Designing a minibinder against a YrdC-like protein from Actinomycetes

This site on a YrdC-like domain-containing protein from Actinomycetes poses a problem of mixed chemistry. Leucines and prolines offer nonpolar surface, but arginines and a glutamate lie close by, so a binder must cover the greasy parts without stranding a charge. All structures and binding outcomes here are computational estimates, with no experimental measurement behind them.

Target sequence: MFPNPAPLTHVVAALQARTVNEAKGRPAGQPVALWAHHPDTVQQLDGIWRLEPGPGATARRLLAERLLTLLVPVRGPAELPGWTQPAVKDGWMLMFGARWRPLRPLLDEHPVLYVSSANRTGRAPAASTADALAMFPATVPVLAVPPSGPAAEAERRTSGPRMATTTVRMHPDGRLELHRHGAQDRDFADAEEYLEHLRRGAR

Starting binder, 75 residues: MEEDIRTIEDFLRHAEDPDELSPPALRALTRVLAALDAARGDPTFFDRFGDVLQNGGDLREFLRDVVREARRLQR

Each mutant is compared with the parent, the best design up to that point. Mutations are always in the binder, and are carried forward only when a mutant becomes the parent.

1. Neither Pro43 nor Asp51, in the binder's third helix, has a steady contact with the target. What does P43D/D51E do?

Result: It is predicted to strengthen binding and becomes the parent. The binder repositions, Asp43 forms a salt bridge with the target's Arg162, and Glu51 grazes target Pro146. The new charge pair is a plausible cause, though neither mutation is tested alone.

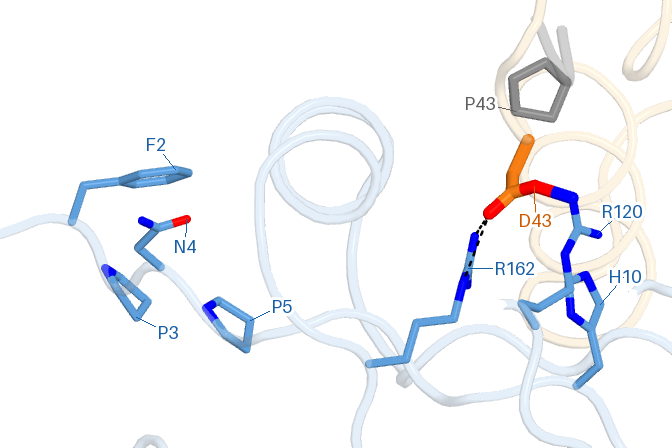
P43D near target Arg162, Arg120 and His10, with the old side chain gray, the new one orange and target residues blue. The close-ups each come from a single predicted structure, whose polar contacts are dashed; the description keeps to bonds found in a majority of the models.

2. Asp17, in a binder loop, makes a salt bridge with the target's Arg101. How does D17Y fare?

Result: The mutant is less likely to bind, by the model. Tyr17 finds no lasting partner, and the binder shifts. An aromatic ring can stack on arginine, but here the negative charge seems to be lost with nothing in return.

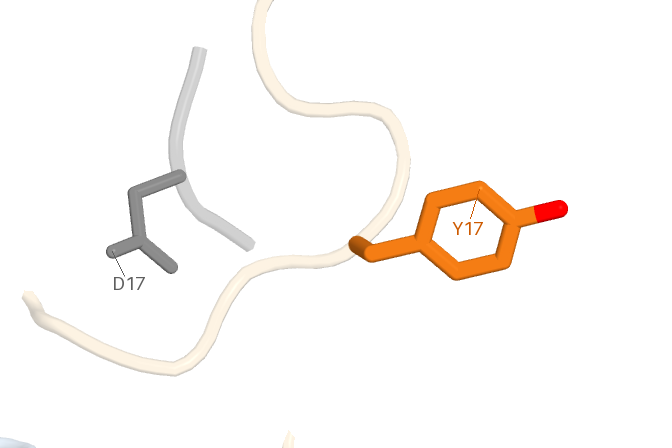
D17Y, with the old binder laid onto the new pose and no target residue near enough to draw.

3. The binder's loop residue Glu20 lies against target Arg101 and Pro105 and pairs with the arginine's charge, while Phe46 in the third helix brushes target His10. What follows from E20I/F46V?

Result: Binding is predicted to weaken sharply, and the model cannot place the binder with confidence. Isoleucine cannot keep the salt bridge, which may explain the loss, although the smaller side chain at 46 could contribute.

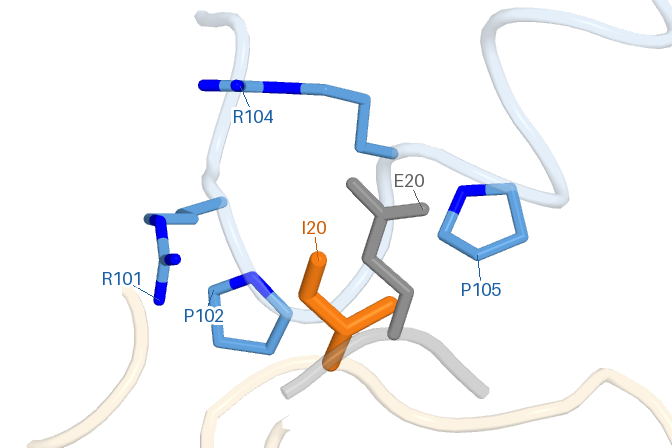
E20I beside target Arg101, Pro102, Arg104 and Pro105.

4. Binder Asp17 pairs with target Arg101, and Phe49 in the third helix lightly touches target Leu103. What is the effect of D17F/F49S?

Result: The pair is predicted to be severely damaging, leaving no reliable binding arrangement. Phenylalanine removes the charge at 17, as tyrosine did. The larger loss here suggests that a small polar residue at 49 also costs something, perhaps by undermining the binder's own core.

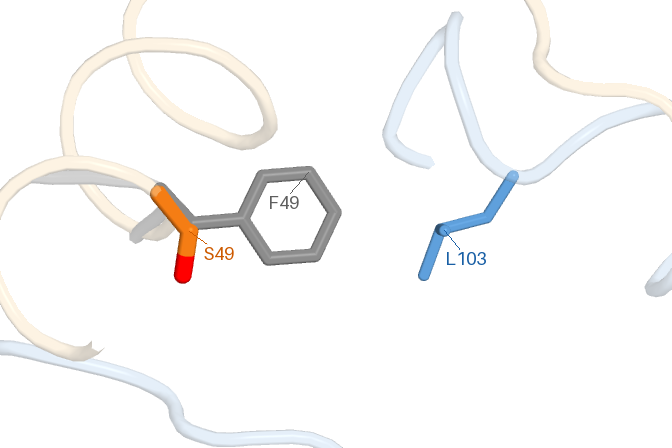
F49S near target Leu103, with the mutant laid onto the parent's pose.

5. Arg31, in the binder's second helix, just reaches target Leu133, and Phe49 just reaches target Leu103. How does R31H/F49D compare with the parent?

Result: By the model, it is far less likely to bind, and its placement is uncertain. Such faint contacts do not explain so large a loss. Both mutants that make position 49 polar fare badly, hinting at a need for a hydrophobic residue, but each carries a second mutation.

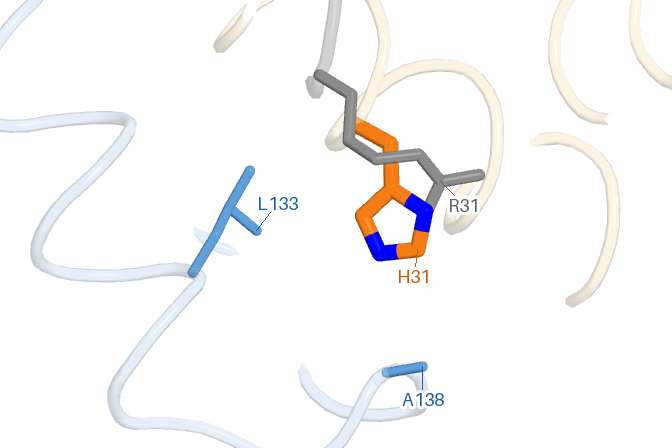
R31H near target Leu133 and Ala138.

6. In the binder's third helix, Phe46 skims target His10 and Asp47 forms a salt bridge with target Arg162. What happens with F46L/D47R?

Result: The mutations are predicted to be tolerated, without a gain, so the parent stays. Leu46 has no steady contact and Arg47 grazes target Leu8. As the binder moves, its Asp43 also loses Arg162, while its Arg27 settles against target Pro141. The bridges to Arg162 appear dispensable, or else the new contact offsets them.

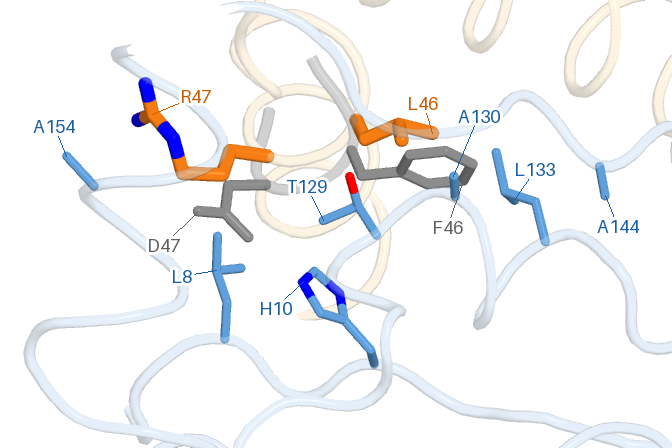
F46L/D47R among target Leu8, His10, Thr129, Leu133 and Ala144.

7. Gly50, in the binder's third helix, makes faint contact with target Ala144. What does G50W do?

Result: Predicted binding weakens greatly, and no convincing complex emerges. Glycine has no side chain and lets a helix approach another surface closely. The bulky indole of tryptophan probably has no room here.

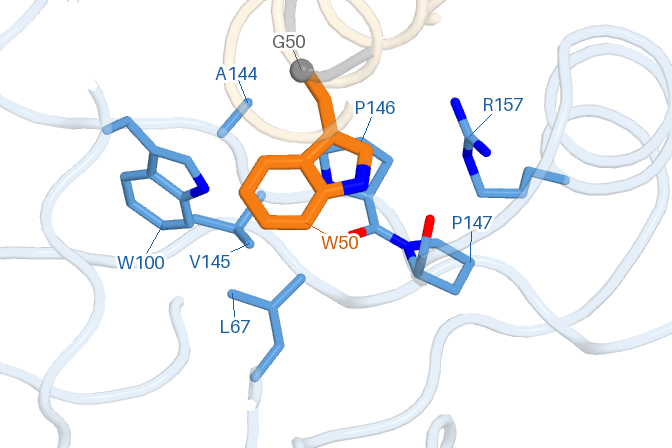
G50W near target Leu67, Trp100, Ala144 and Pro146, with the mutant laid onto the parent's pose.

8. Leu26, in the binder's second helix, rests against target Leu103 and Leu106. Leu53, in the third, meets target Trp100, Pro102 and Leu103. What comes of L26V/L53A?

Result: The mutant is about as likely to bind as the parent, by the model, and is not kept. Val26 holds both leucines, while Ala53 keeps Trp100 and Pro102 but loses Leu103. The binder resettles with its Phe49 against Pro102 and Leu103, which may compensate for the smaller side chains.

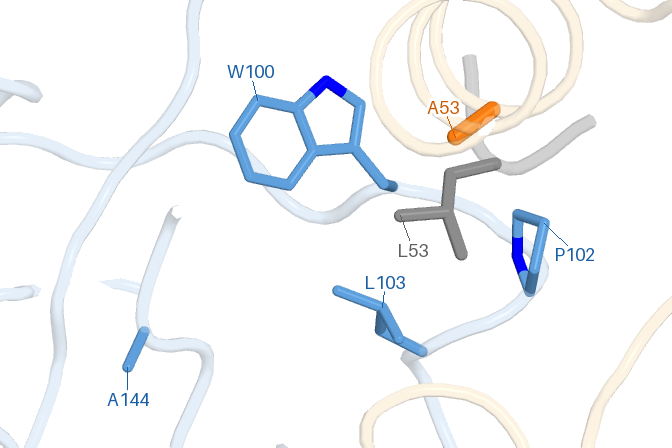
L53A beside target Trp100, Pro102, Leu103 and Ala144.

9. Thr30, in the binder's second helix, lies against target Leu133. How does T30Q fare?

Result: Predicted binding is essentially unchanged, and threonine stays. In a shifted arrangement, Gln30 hydrogen-bonds to the backbone of target Val142. That bond may merely repay the lost contact and the cost of taking an amide out of water.

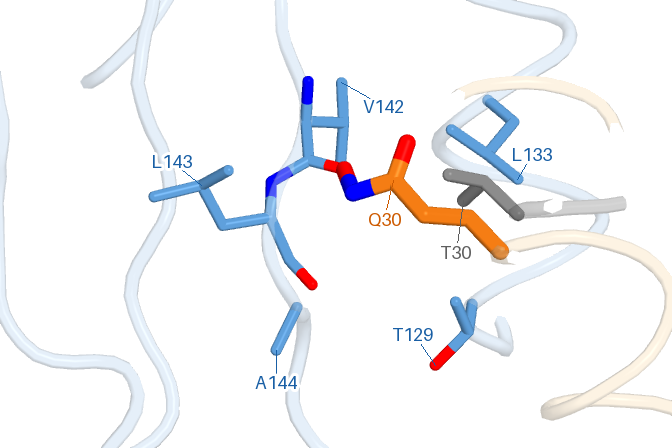
T30Q near target Leu133, Val142 and Leu143.

10. In the binder's second helix, Pro23 sits against target Pro105 and Leu106, while Leu33 has no steady target contact. What is the effect of P23Y/L33M?

Result: It is predicted to weaken binding. Tyr23 meets Leu106 and Glu109 but not Pro105, and Met33 stays clear of the target. The binder's Glu20 stops lying against Arg101 and gains a salt bridge with target Arg104. The large ring may push the binder into a poorer fit, though an internal effect of Met33 is possible.

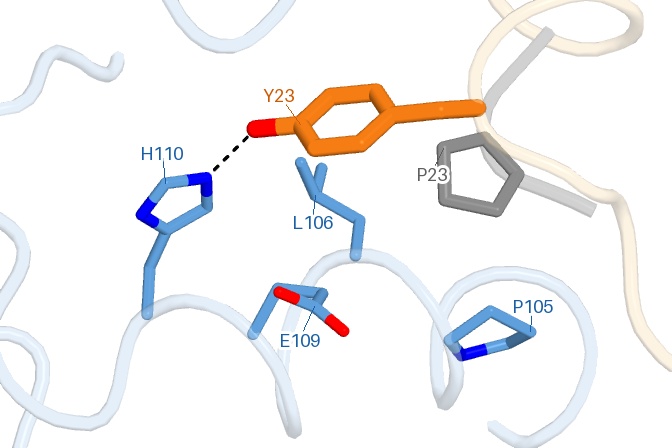
P23Y beside target Pro105, Leu106, Glu109 and His110.

11. The binder's loop residue Leu21 rests against target Pro102, and their backbones share a hydrogen bond. What follows from L21Q?

Result: This single mutation is predicted to be highly damaging, and the model finds no dependable placement. Glutamine has the same backbone atoms, so the side chain must matter in the model. Leucine probably both covers the proline and holds the loop in position for the hydrogen bond.

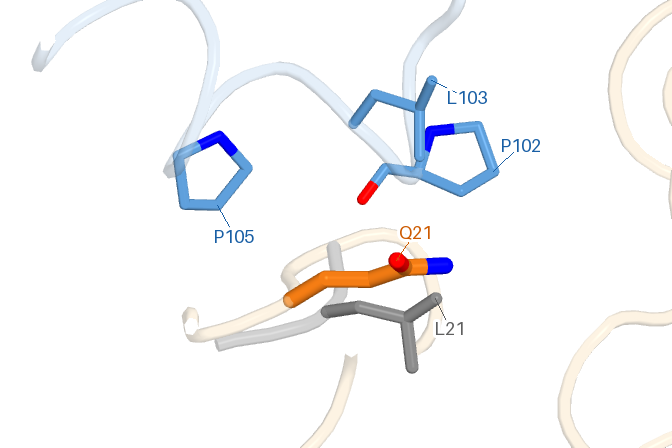
L21Q near target Pro102, Leu103 and Pro105, with the mutant laid onto the parent's pose.

12. Binder Leu26 contacts target Leu103 and Leu106, and binder Asp47 pairs with target Arg162. What does L26F/D47E do?

Result: It is predicted neither to strengthen nor to weaken binding, so the parent remains. Phe26 keeps both leucines and adds target Val140 and Pro141, while Glu47 gives up the salt bridge and brushes target Asn4. With the binder repositioned, its Phe49 and Leu53 reach target Leu143. Position 26 seems flexible about size, although the wider contact brings no net benefit.

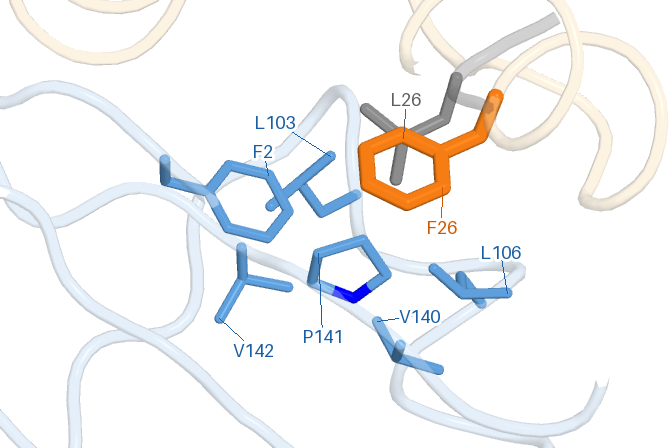
L26F among target Leu103, Leu106, Val140 and Pro141.

13. Binder Pro23 lies against target Pro105 and Leu106, and Arg27, one helical turn along, grazes target Phe136 and Pro137. How does P23A/R27K compare?

Result: The model makes it less likely to bind. Ala23 only skims target Glu109, and Lys27 rests against target Pro141. The binder moves, its Glu20 pairing with Arg104 and its Asp43 losing Arg162. Alanine may be too small to cover Pro105 and Leu106, though the lysine could share the blame.

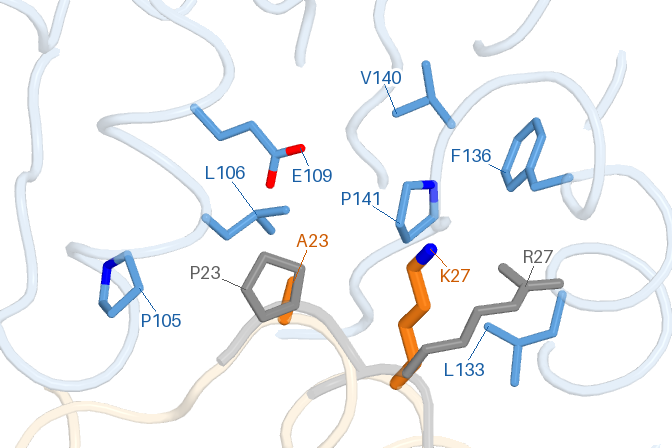
P23A/R27K near target Pro105, Leu106, Glu109, Phe136 and Pro141.

14. The parent still has Pro23 against target Pro105 and Leu106, and Arg27 at the edge of target Phe136 and Pro137. What happens with P23I/R27F?

Result: The pair is predicted to be advantageous, and this mutant becomes the parent. After a shift, Ile23 contacts Pro105, Leu106 and Glu109, while Phe27 lightly touches Leu106. Unlike tyrosine and alanine, isoleucine keeps both original partners, suggesting that a medium-sized nonpolar side chain fits well. Its share of the gain cannot be separated from that of Phe27.

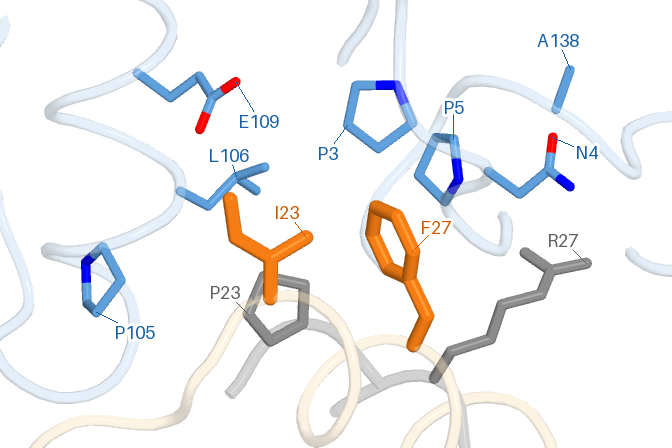
P23I/R27F near target Pro105, Leu106, Glu109 and Ala138.

15. Binder Leu21 contacts target Pro102 and hydrogen-bonds to its backbone, while binder Leu26 meets target Leu103 and Leu106. What comes of L21I/L26R?

Result: The mutant is much less likely to bind, by the model, which gives it no trustworthy position. Arginine would put a charge against two leucines, where nonpolar valine and phenylalanine were accepted. Isoleucine, branched close to the backbone, might also distort the loop, so either mutation could be responsible.

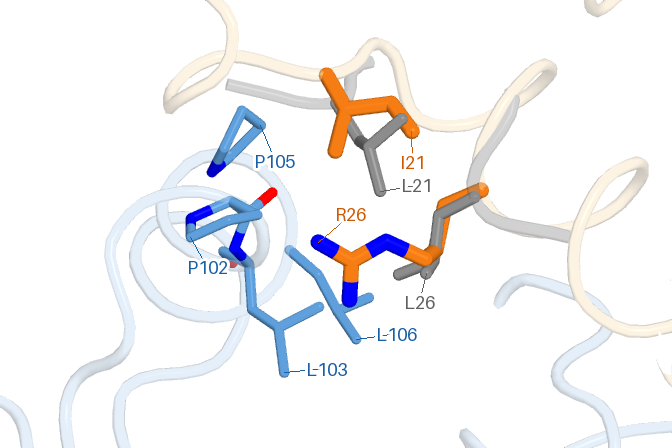
L21I/L26R near target Pro102, Leu103, Pro105 and Leu106, with the mutant laid onto the parent's pose.

16. In the current parent, Thr30 makes only light contact with target Leu133 and Val142. What does T30L do?

Result: It is predicted to strengthen binding and is carried forward. The binder adjusts, and Leu30 nestles against target Leu143. Leucine probably buries nonpolar surface without the dehydration cost of glutamine, and it also suits a helix better than threonine does.

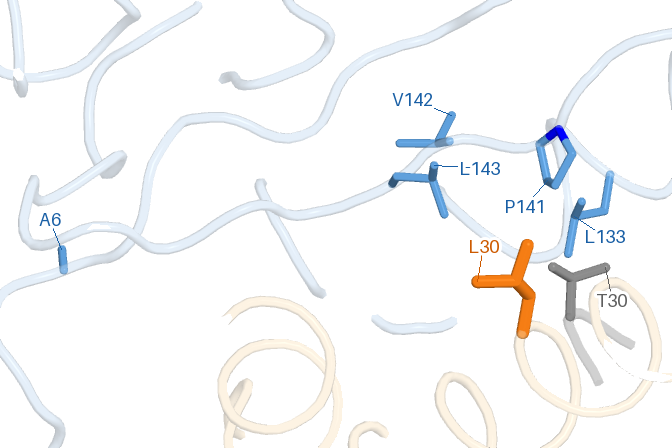
T30L among target Leu133, Pro141, Val142 and Leu143.

The best design is the last parent, P23I/R27F/T30L/P43D/D51E. Its interface is modelled with confidence, and it is predicted to be far more likely to bind than the starting binder.

Final sequence: MEEDIRTIEDFLRHAEDPDELSIPALFALLRVLAALDAARGDDTFFDRFGEVLQNGGDLREFLRDVVREARRLQR

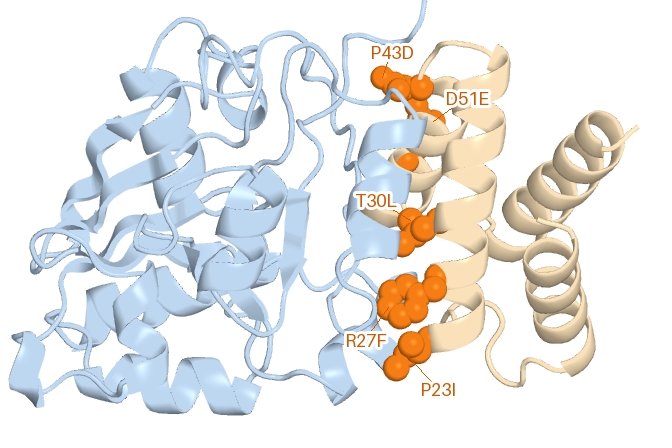
The final complex, with the target pale blue, the binder pale orange and the mutated side chains as orange spheres.

The predictions favor an acidic loop beside a broad hydrophobic face. The binder's Asp17, Asp19 and Glu20 all form salt bridges with target Arg101, and Leu21 hydrogen-bonds to the backbone of target Pro102. Asp17 and Leu21 have the clearest support, since replacing either alone is predicted to weaken binding. The bridges to target Arg162 seem optional and are not among the final design's steady contacts.

On the hydrophobic face, the model favors binder Ile23 against Pro105 and Leu106, a nonpolar residue at 26 against Leu103 and Leu106, Phe27 against Leu106 and Pro141, and Leu30 against Leu143. Binder Leu53 covers Trp100, Pro102 and Leu103, and Phe46 meets Thr129 and Ala144, though both accepted smaller nonpolar residues in earlier double mutants.

The predictions argue against losing the acid at 17, making 21 polar or adding bulk at Gly50. With less certainty, because the mutations came in pairs, they also disfavor losing the acid at 20, tyrosine or alanine at 23, a charge at 26 and polar residues at 49.